# Fitting an antibody to ribosomal protein uL29

How does an antibody grip a surface where opposite charges lie beside greasy side chains? A charge that suits one neighbour may repel the next, and a hydrophobic group needs something to rest against. Bacterial large ribosomal subunit protein uL29 poses this problem across its helices and flexible N-terminus.

Target: MADPLKAQDLRQMSDEQLELLYKERVRDLFALRVQASTQRRDVPMEIRKARRDIARILTVKRERELQRQRQASPAPGQSSST

Starting antibody Fv: VH: EVQLVESGGGLVQPGGSLRLSCAASGLIDGVAYQRWVRQAPGKGLEWVSLIFMDVIIKYADSVKGRFIISRHNSKNILYLQMNSLRAEDTAVYFCARDPAHKAFQVWGQGTAVTVSA VL: DIQLTQSPSFLSASVGDRVTITCRASQGIDDDLAWYQQKPGRAPKLLIYAASTLQSGVPSRFSGSGSGTVFTLTISSLQPEDFATYYCQQHDDYPITFGQGTKLEIK

HC and LC mark the antibody's heavy and light chains, each numbered sequentially; residues without either label belong to the target. All structures and effects on binding come from computer modelling, not measurement. Each round makes its replacements in the running best and is compared with it.

## The light-chain edge and CDR-H2

Problem: What does LC D31G do in CDR-L1?

Solution: Predicted binding is about the same, and the starting design stays. LC D31 forms a salt bridge with K49 and rests on M45, but also lies near the like-charged E46. Glycine merely grazes M45. Attraction and repulsion may cancel, and a new bridge from LC D30 to R52 may compensate.

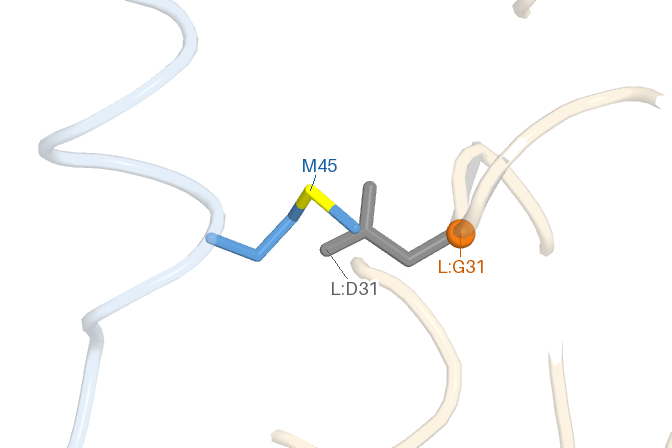
LC D31G near M45, with the old binder overlaid on the new pose; close-ups show the old side chain gray, the new one orange and target residues blue. Here and below, any dashes link polar atoms that lie close in one sampled model; the text counts only contacts that most of the models share.

Problem: How do HC F52Y in CDR-H2 and LC L54W in CDR-L2 fare together?

Solution: The modelled interface holds level, so neither is kept. Tyrosine retains the phenylalanine's packing on L21 but loses M13. LC L54 only brushes R41, and tryptophan finds no lasting partner, so its extra surface seems to go unused.

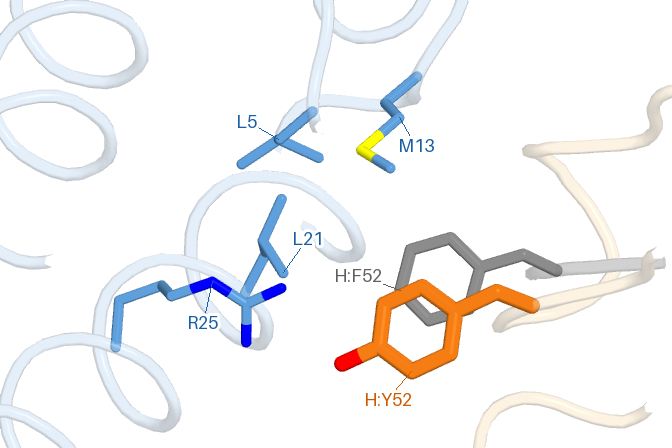
HC F52Y with L5, M13, L21 and R25.

Problem: What follows from trimming two side chains with HC I56V and LC Y49G?

Solution: Binding is predicted to change little, and the running best stands. In CDR-H2, valine keeps the isoleucine's contact with D9 but no longer reaches M13. Glycine gives up most of the framework tyrosine's packing on M1. Both contacts appear dispensable in this pose.

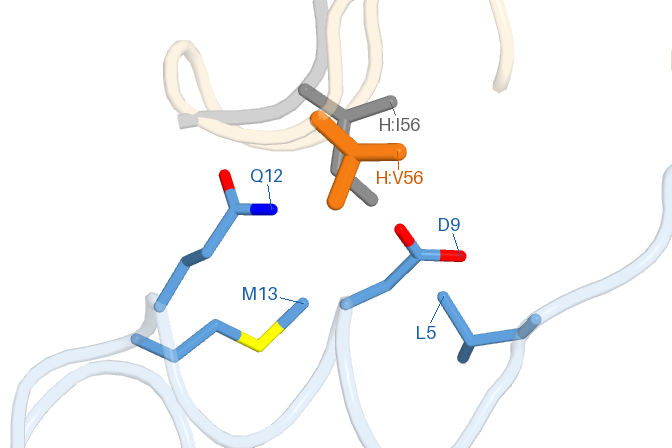
HC I56V with L5, D9, Q12 and M13.

Problem: What happens when HC D54N and LC D32Y remove two negative charges?

Solution: The pair is predicted to strengthen binding greatly and becomes the running best. HC position 54, in CDR-H2, has no steady partner before or after. In CDR-L1, LC D32 bridges to K49 while sitting near E46; tyrosine instead packs on P4 and K49.

The pose shifts: HC D98 packs on M1 and HC P99 forms a backbone hydrogen bond with it, while HC M53 leaves Q17 for E24. A neutral ring plausibly relieves repulsion and suits the hydrocarbon of proline and lysine, though this round cannot divide the credit between the replacements.

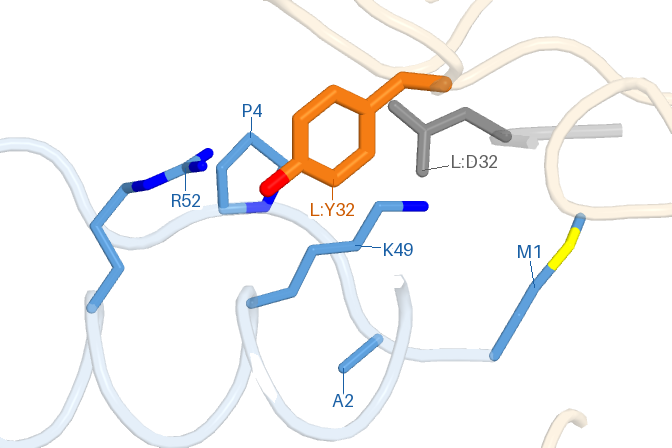
LC D32Y with M1, A2, P4, K49 and R52.

## CDR-H1 and CDR-H3

Problem: Does stiffening CDR-H1 with HC D29P matter?

Solution: The modelled interface is essentially unchanged, and proline is not retained. Neither residue touches the target consistently, which probably explains the indifference.

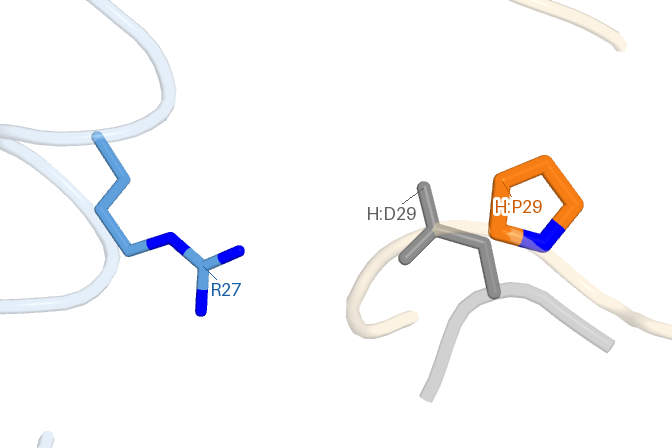
HC D29P with R27.

Problem: What about HC Y33E, further along that loop?

Solution: This replacement is predicted to weaken binding and is dropped. Tyrosine packs on A2 and D3 and hydrogen-bonds to the D3 backbone and to R25. Glutamate loses these contacts and brings a negative charge close to D3. The hydrogen bonds from HC D98 and HC P99 to M1 also disappear, suggesting that the disturbance spreads along the N-terminus.

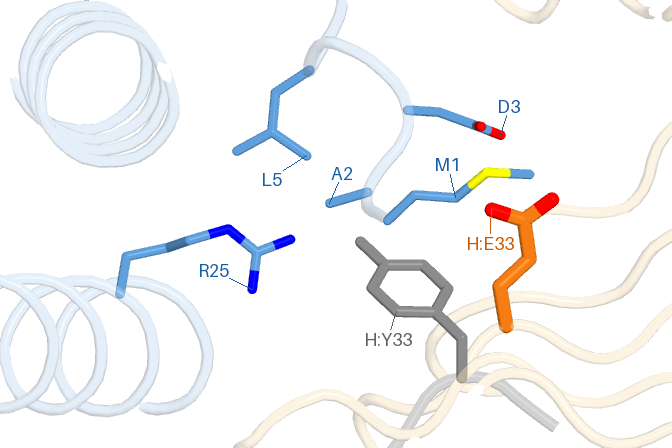
HC Y33E with M1, A2, D3, L5 and R25.

Problem: How does CDR-H3 respond to HC H101F?

Solution: Predicted binding stays roughly where it is, and so does the running best. Histidine lies against D28 and A31, its backbone hydrogen-bonding to Q35. Phenylalanine instead lies against A2, L21, E24, R25 and D28. Touching more residues need not help when existing contacts are traded away.

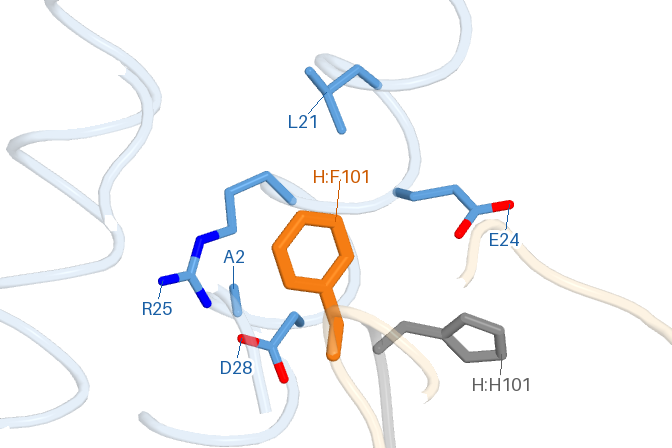
HC H101F with A2, L21, E24, R25 and D28, the old binder overlaid on the new pose.

## Around the target's N-terminus

Problem: What comes of LC D31N together with LC H91Y in CDR-L3?

Solution: The modelled interface deteriorates sharply, and both are discarded. Beforehand, LC D31 bridges to K49, while LC H91 packs on M1 and hydrogen-bonds to D3 and the A2 backbone. The variant has no reliable pose from which to read contacts. Since glycine was tolerated at LC position 31, suspicion falls on replacing the compact, polar histidine, although that earlier test used the starting design.

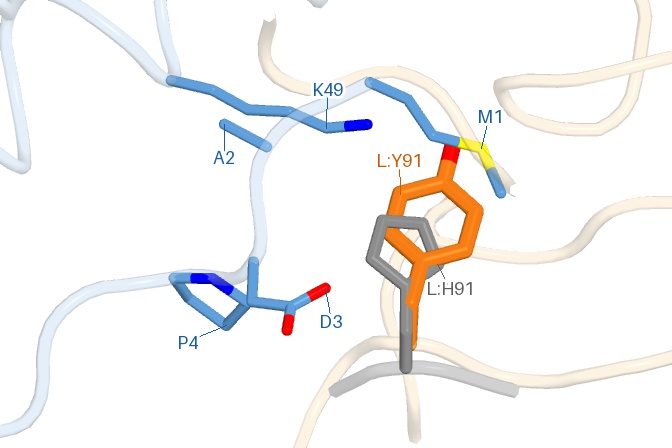
LC H91Y with M1, A2, D3, P4 and K49, the variant overlaid on the earlier design's pose.

Problem: What is the effect of HC D29N in CDR-H1 with HC D98E in CDR-H3?

Solution: No clear change in binding is predicted, and neither goes forward. HC position 29 again lacks a steady partner. The longer glutamate still packs on M1 but loses the aspartate's hydrogen bond to its backbone. New bonds from the backbones of HC A100 to A2 and HC H101 to D28 may offset that loss.

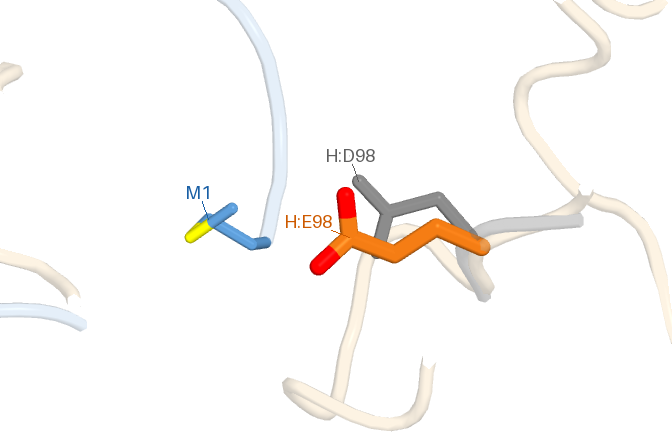
HC D98E with M1.

## Along the target's helices

Problem: What does an aromatic ring do in CDR-H2, with HC M53Y?

Solution: Predicted binding weakens, so methionine stays. It packs on both L20 and E24, whereas tyrosine keeps only L20. A flexible chain may follow this helical surface better than a rigid ring.

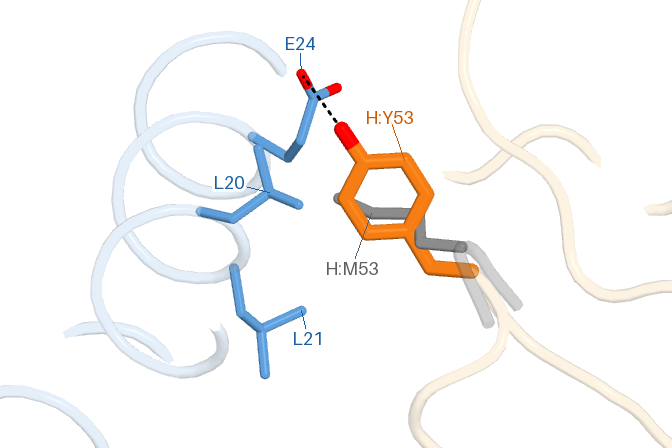
HC M53Y with L20, L21 and E24.

Problem: What if LC Y32Q and LC A50Y move a tyrosine from CDR-L1 to CDR-L2?

Solution: The modelled interface deteriorates, and the pair is set aside. The new tyrosine packs on M45, E46 and K49, far more than alanine manages. Glutamine, however, loses P4 and scarcely reaches K49, and the hydrogen bonds from HC D98 and HC P99 to M1 vanish. Extra helix packing apparently cannot make up for a looser hold on the N-terminus.

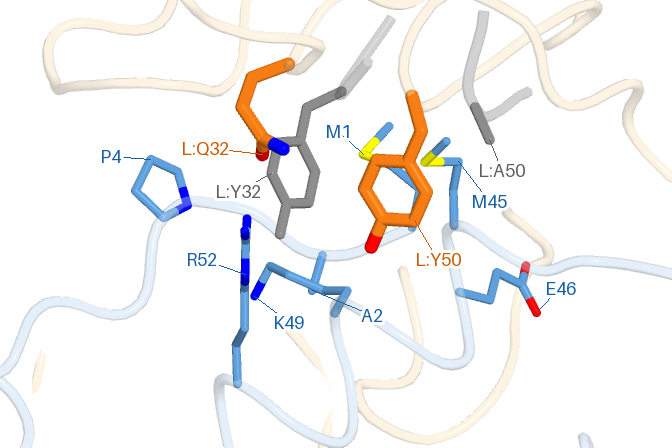
LC A50Y and LC Y32Q with M1, A2, P4, M45, E46, K49 and R52.

Problem: How does HC K102Y play out in CDR-H3?

Solution: It is predicted to strengthen binding and joins the running best. Lysine only skims M1 and Q35, while tyrosine settles on A31, whose small side chain leaves room for a ring. HC H101 trades A31 and Q35 for L32, and HC A100 gains a backbone hydrogen bond with M1. The gain may reflect both the new packing and this adjustment of the loop.

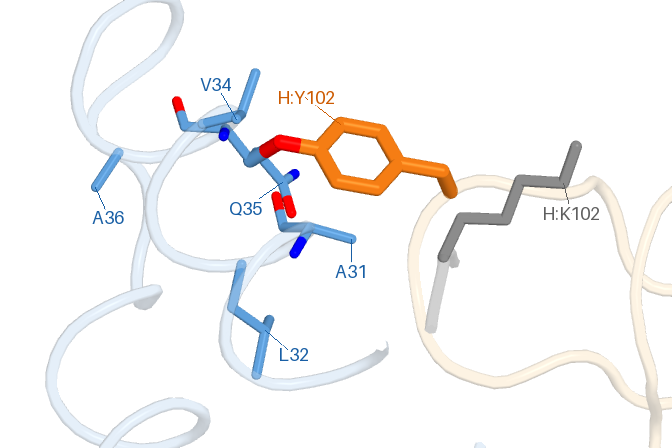
HC K102Y with A31, L32, V34, Q35 and A36.

## Where both chains meet the N-terminus

Problem: What results from HC Q105R in CDR-H3 with LC Y49L in the framework?

Solution: Binding is predicted to weaken greatly, and neither is adopted. In the running best, the glutamine grazes M1 and the tyrosine packs on it; the variant yields no dependable pose. Arginine may crowd the terminus. LC Y49G was tolerated before the pose shifted, so losing the ring is not an established cause.

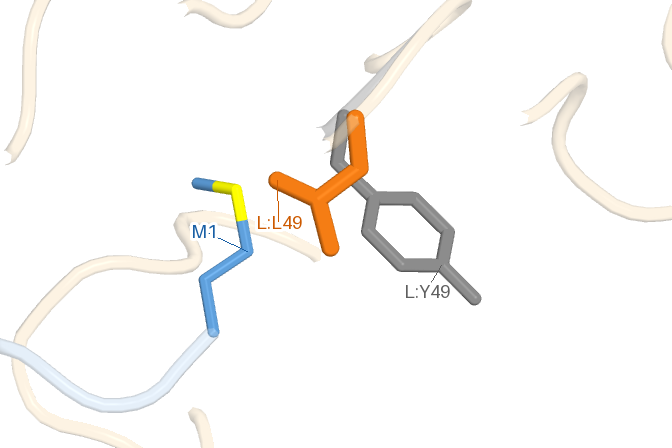
LC Y49L with M1, the variant overlaid on the earlier design's pose.

Problem: How do HC Y33W and LC Y32D act together?

Solution: The modelled interface deteriorates markedly, leaving the running best in place. Tryptophan packs along A2, D3, P4 and L5 but lacks the tyrosine's hydrogen bonds to D3 and R25. Aspartate restores the K49 salt bridge at the cost of packing on P4 and K49. Either replacement could be responsible, or both.

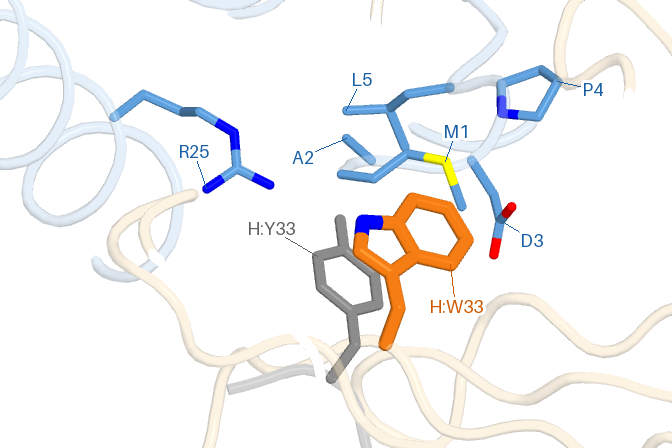
HC Y33W with M1, A2, D3, P4, L5 and R25.

Problem: What does LC Y32S do on its own?

Solution: Predicted binding falls steeply, and tyrosine stays. No trustworthy pose emerges, but serine is presumably too short to span P4 and K49. Because it is neutral and the only change, it suggests that the ring itself matters, beyond the removal of a charge. That also fits the glutamine and aspartate variants.

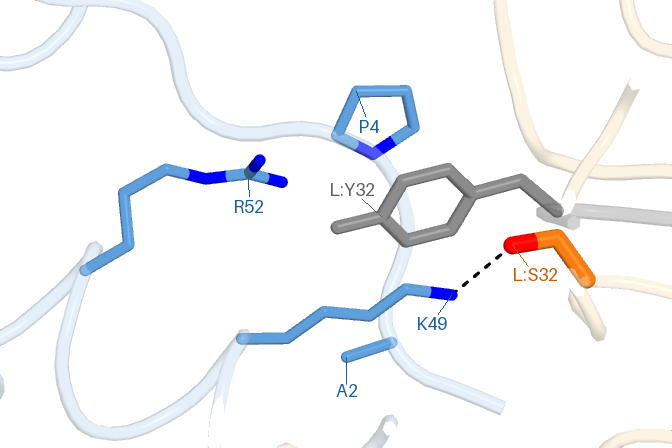
LC Y32S with A2, P4, K49 and R52.

Problem: What follows from LC S52V in CDR-L2 with LC H91F?

Solution: A large loss of binding is predicted, and both are rejected. Serine has no steady partner, and valine just grazes R48. Phenylalanine keeps M1 and gains packing and a backbone hydrogen bond with K6, but cannot make the histidine's bonds to A2 and D3. The pose shifts, and HC Y33 loses its bonds to D3 and R25. As with LC H91Y, the histidine's polar contacts seem important, though neither round isolates them.

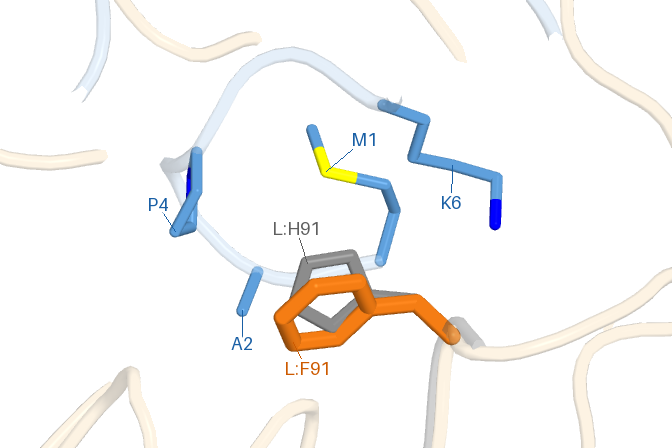
LC H91F with M1, A2, P4 and K6, the old binder overlaid on the new pose.

## What this target wants

The best design carries HC D54N, HC K102Y and LC D32Y. Its interface is modelled with confidence, and it is predicted to bind far better than the start.

Final design: VH: EVQLVESGGGLVQPGGSLRLSCAASGLIDGVAYQRWVRQAPGKGLEWVSLIFMNVIIKYADSVKGRFIISRHNSKNILYLQMNSLRAEDTAVYFCARDPAHYAFQVWGQGTAVTVSA VL: DIQLTQSPSFLSASVGDRVTITCRASQGIDDYLAWYQQKPGRAPKLLIYAASTLQSGVPSRFSGSGSGTVFTLTISSLQPEDFATYYCQQHDDYPITFGQGTKLEIK

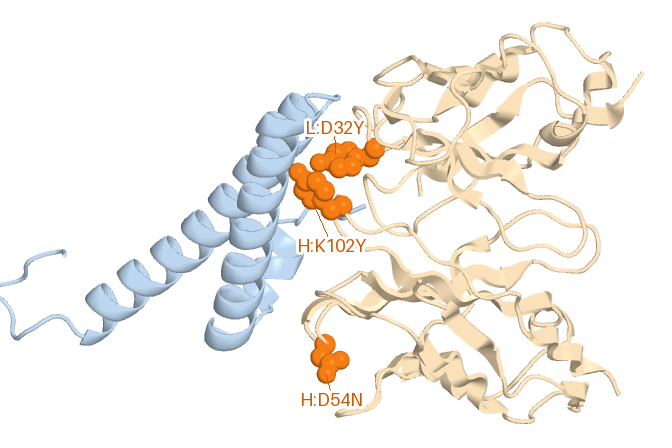
The final complex, with the target pale blue, the binder pale orange and side chains that differ from the start as orange spheres.

The predictions favor enclosing the target's N-terminus with both packing and hydrogen bonds. HC D98, HC P99 and HC A100 bond to the M1 backbone, and HC R35 pairs with D3. HC position 33 suits tyrosine, whose ring packs while the residue hydrogen-bonds to D3 and R25. LC position 91 appears to suit a compact, polar histidine.

Around this core, they favor an aromatic ring at LC position 32 across P4 and K49, another at HC position 102 on A31, and flexible methionine at HC position 53 over L20 and E24.

They argue against an acid at HC position 33 beside D3, small or polar substitutes for the ring at LC position 32, and added bulk that costs hydrogen bonds to the N-terminus.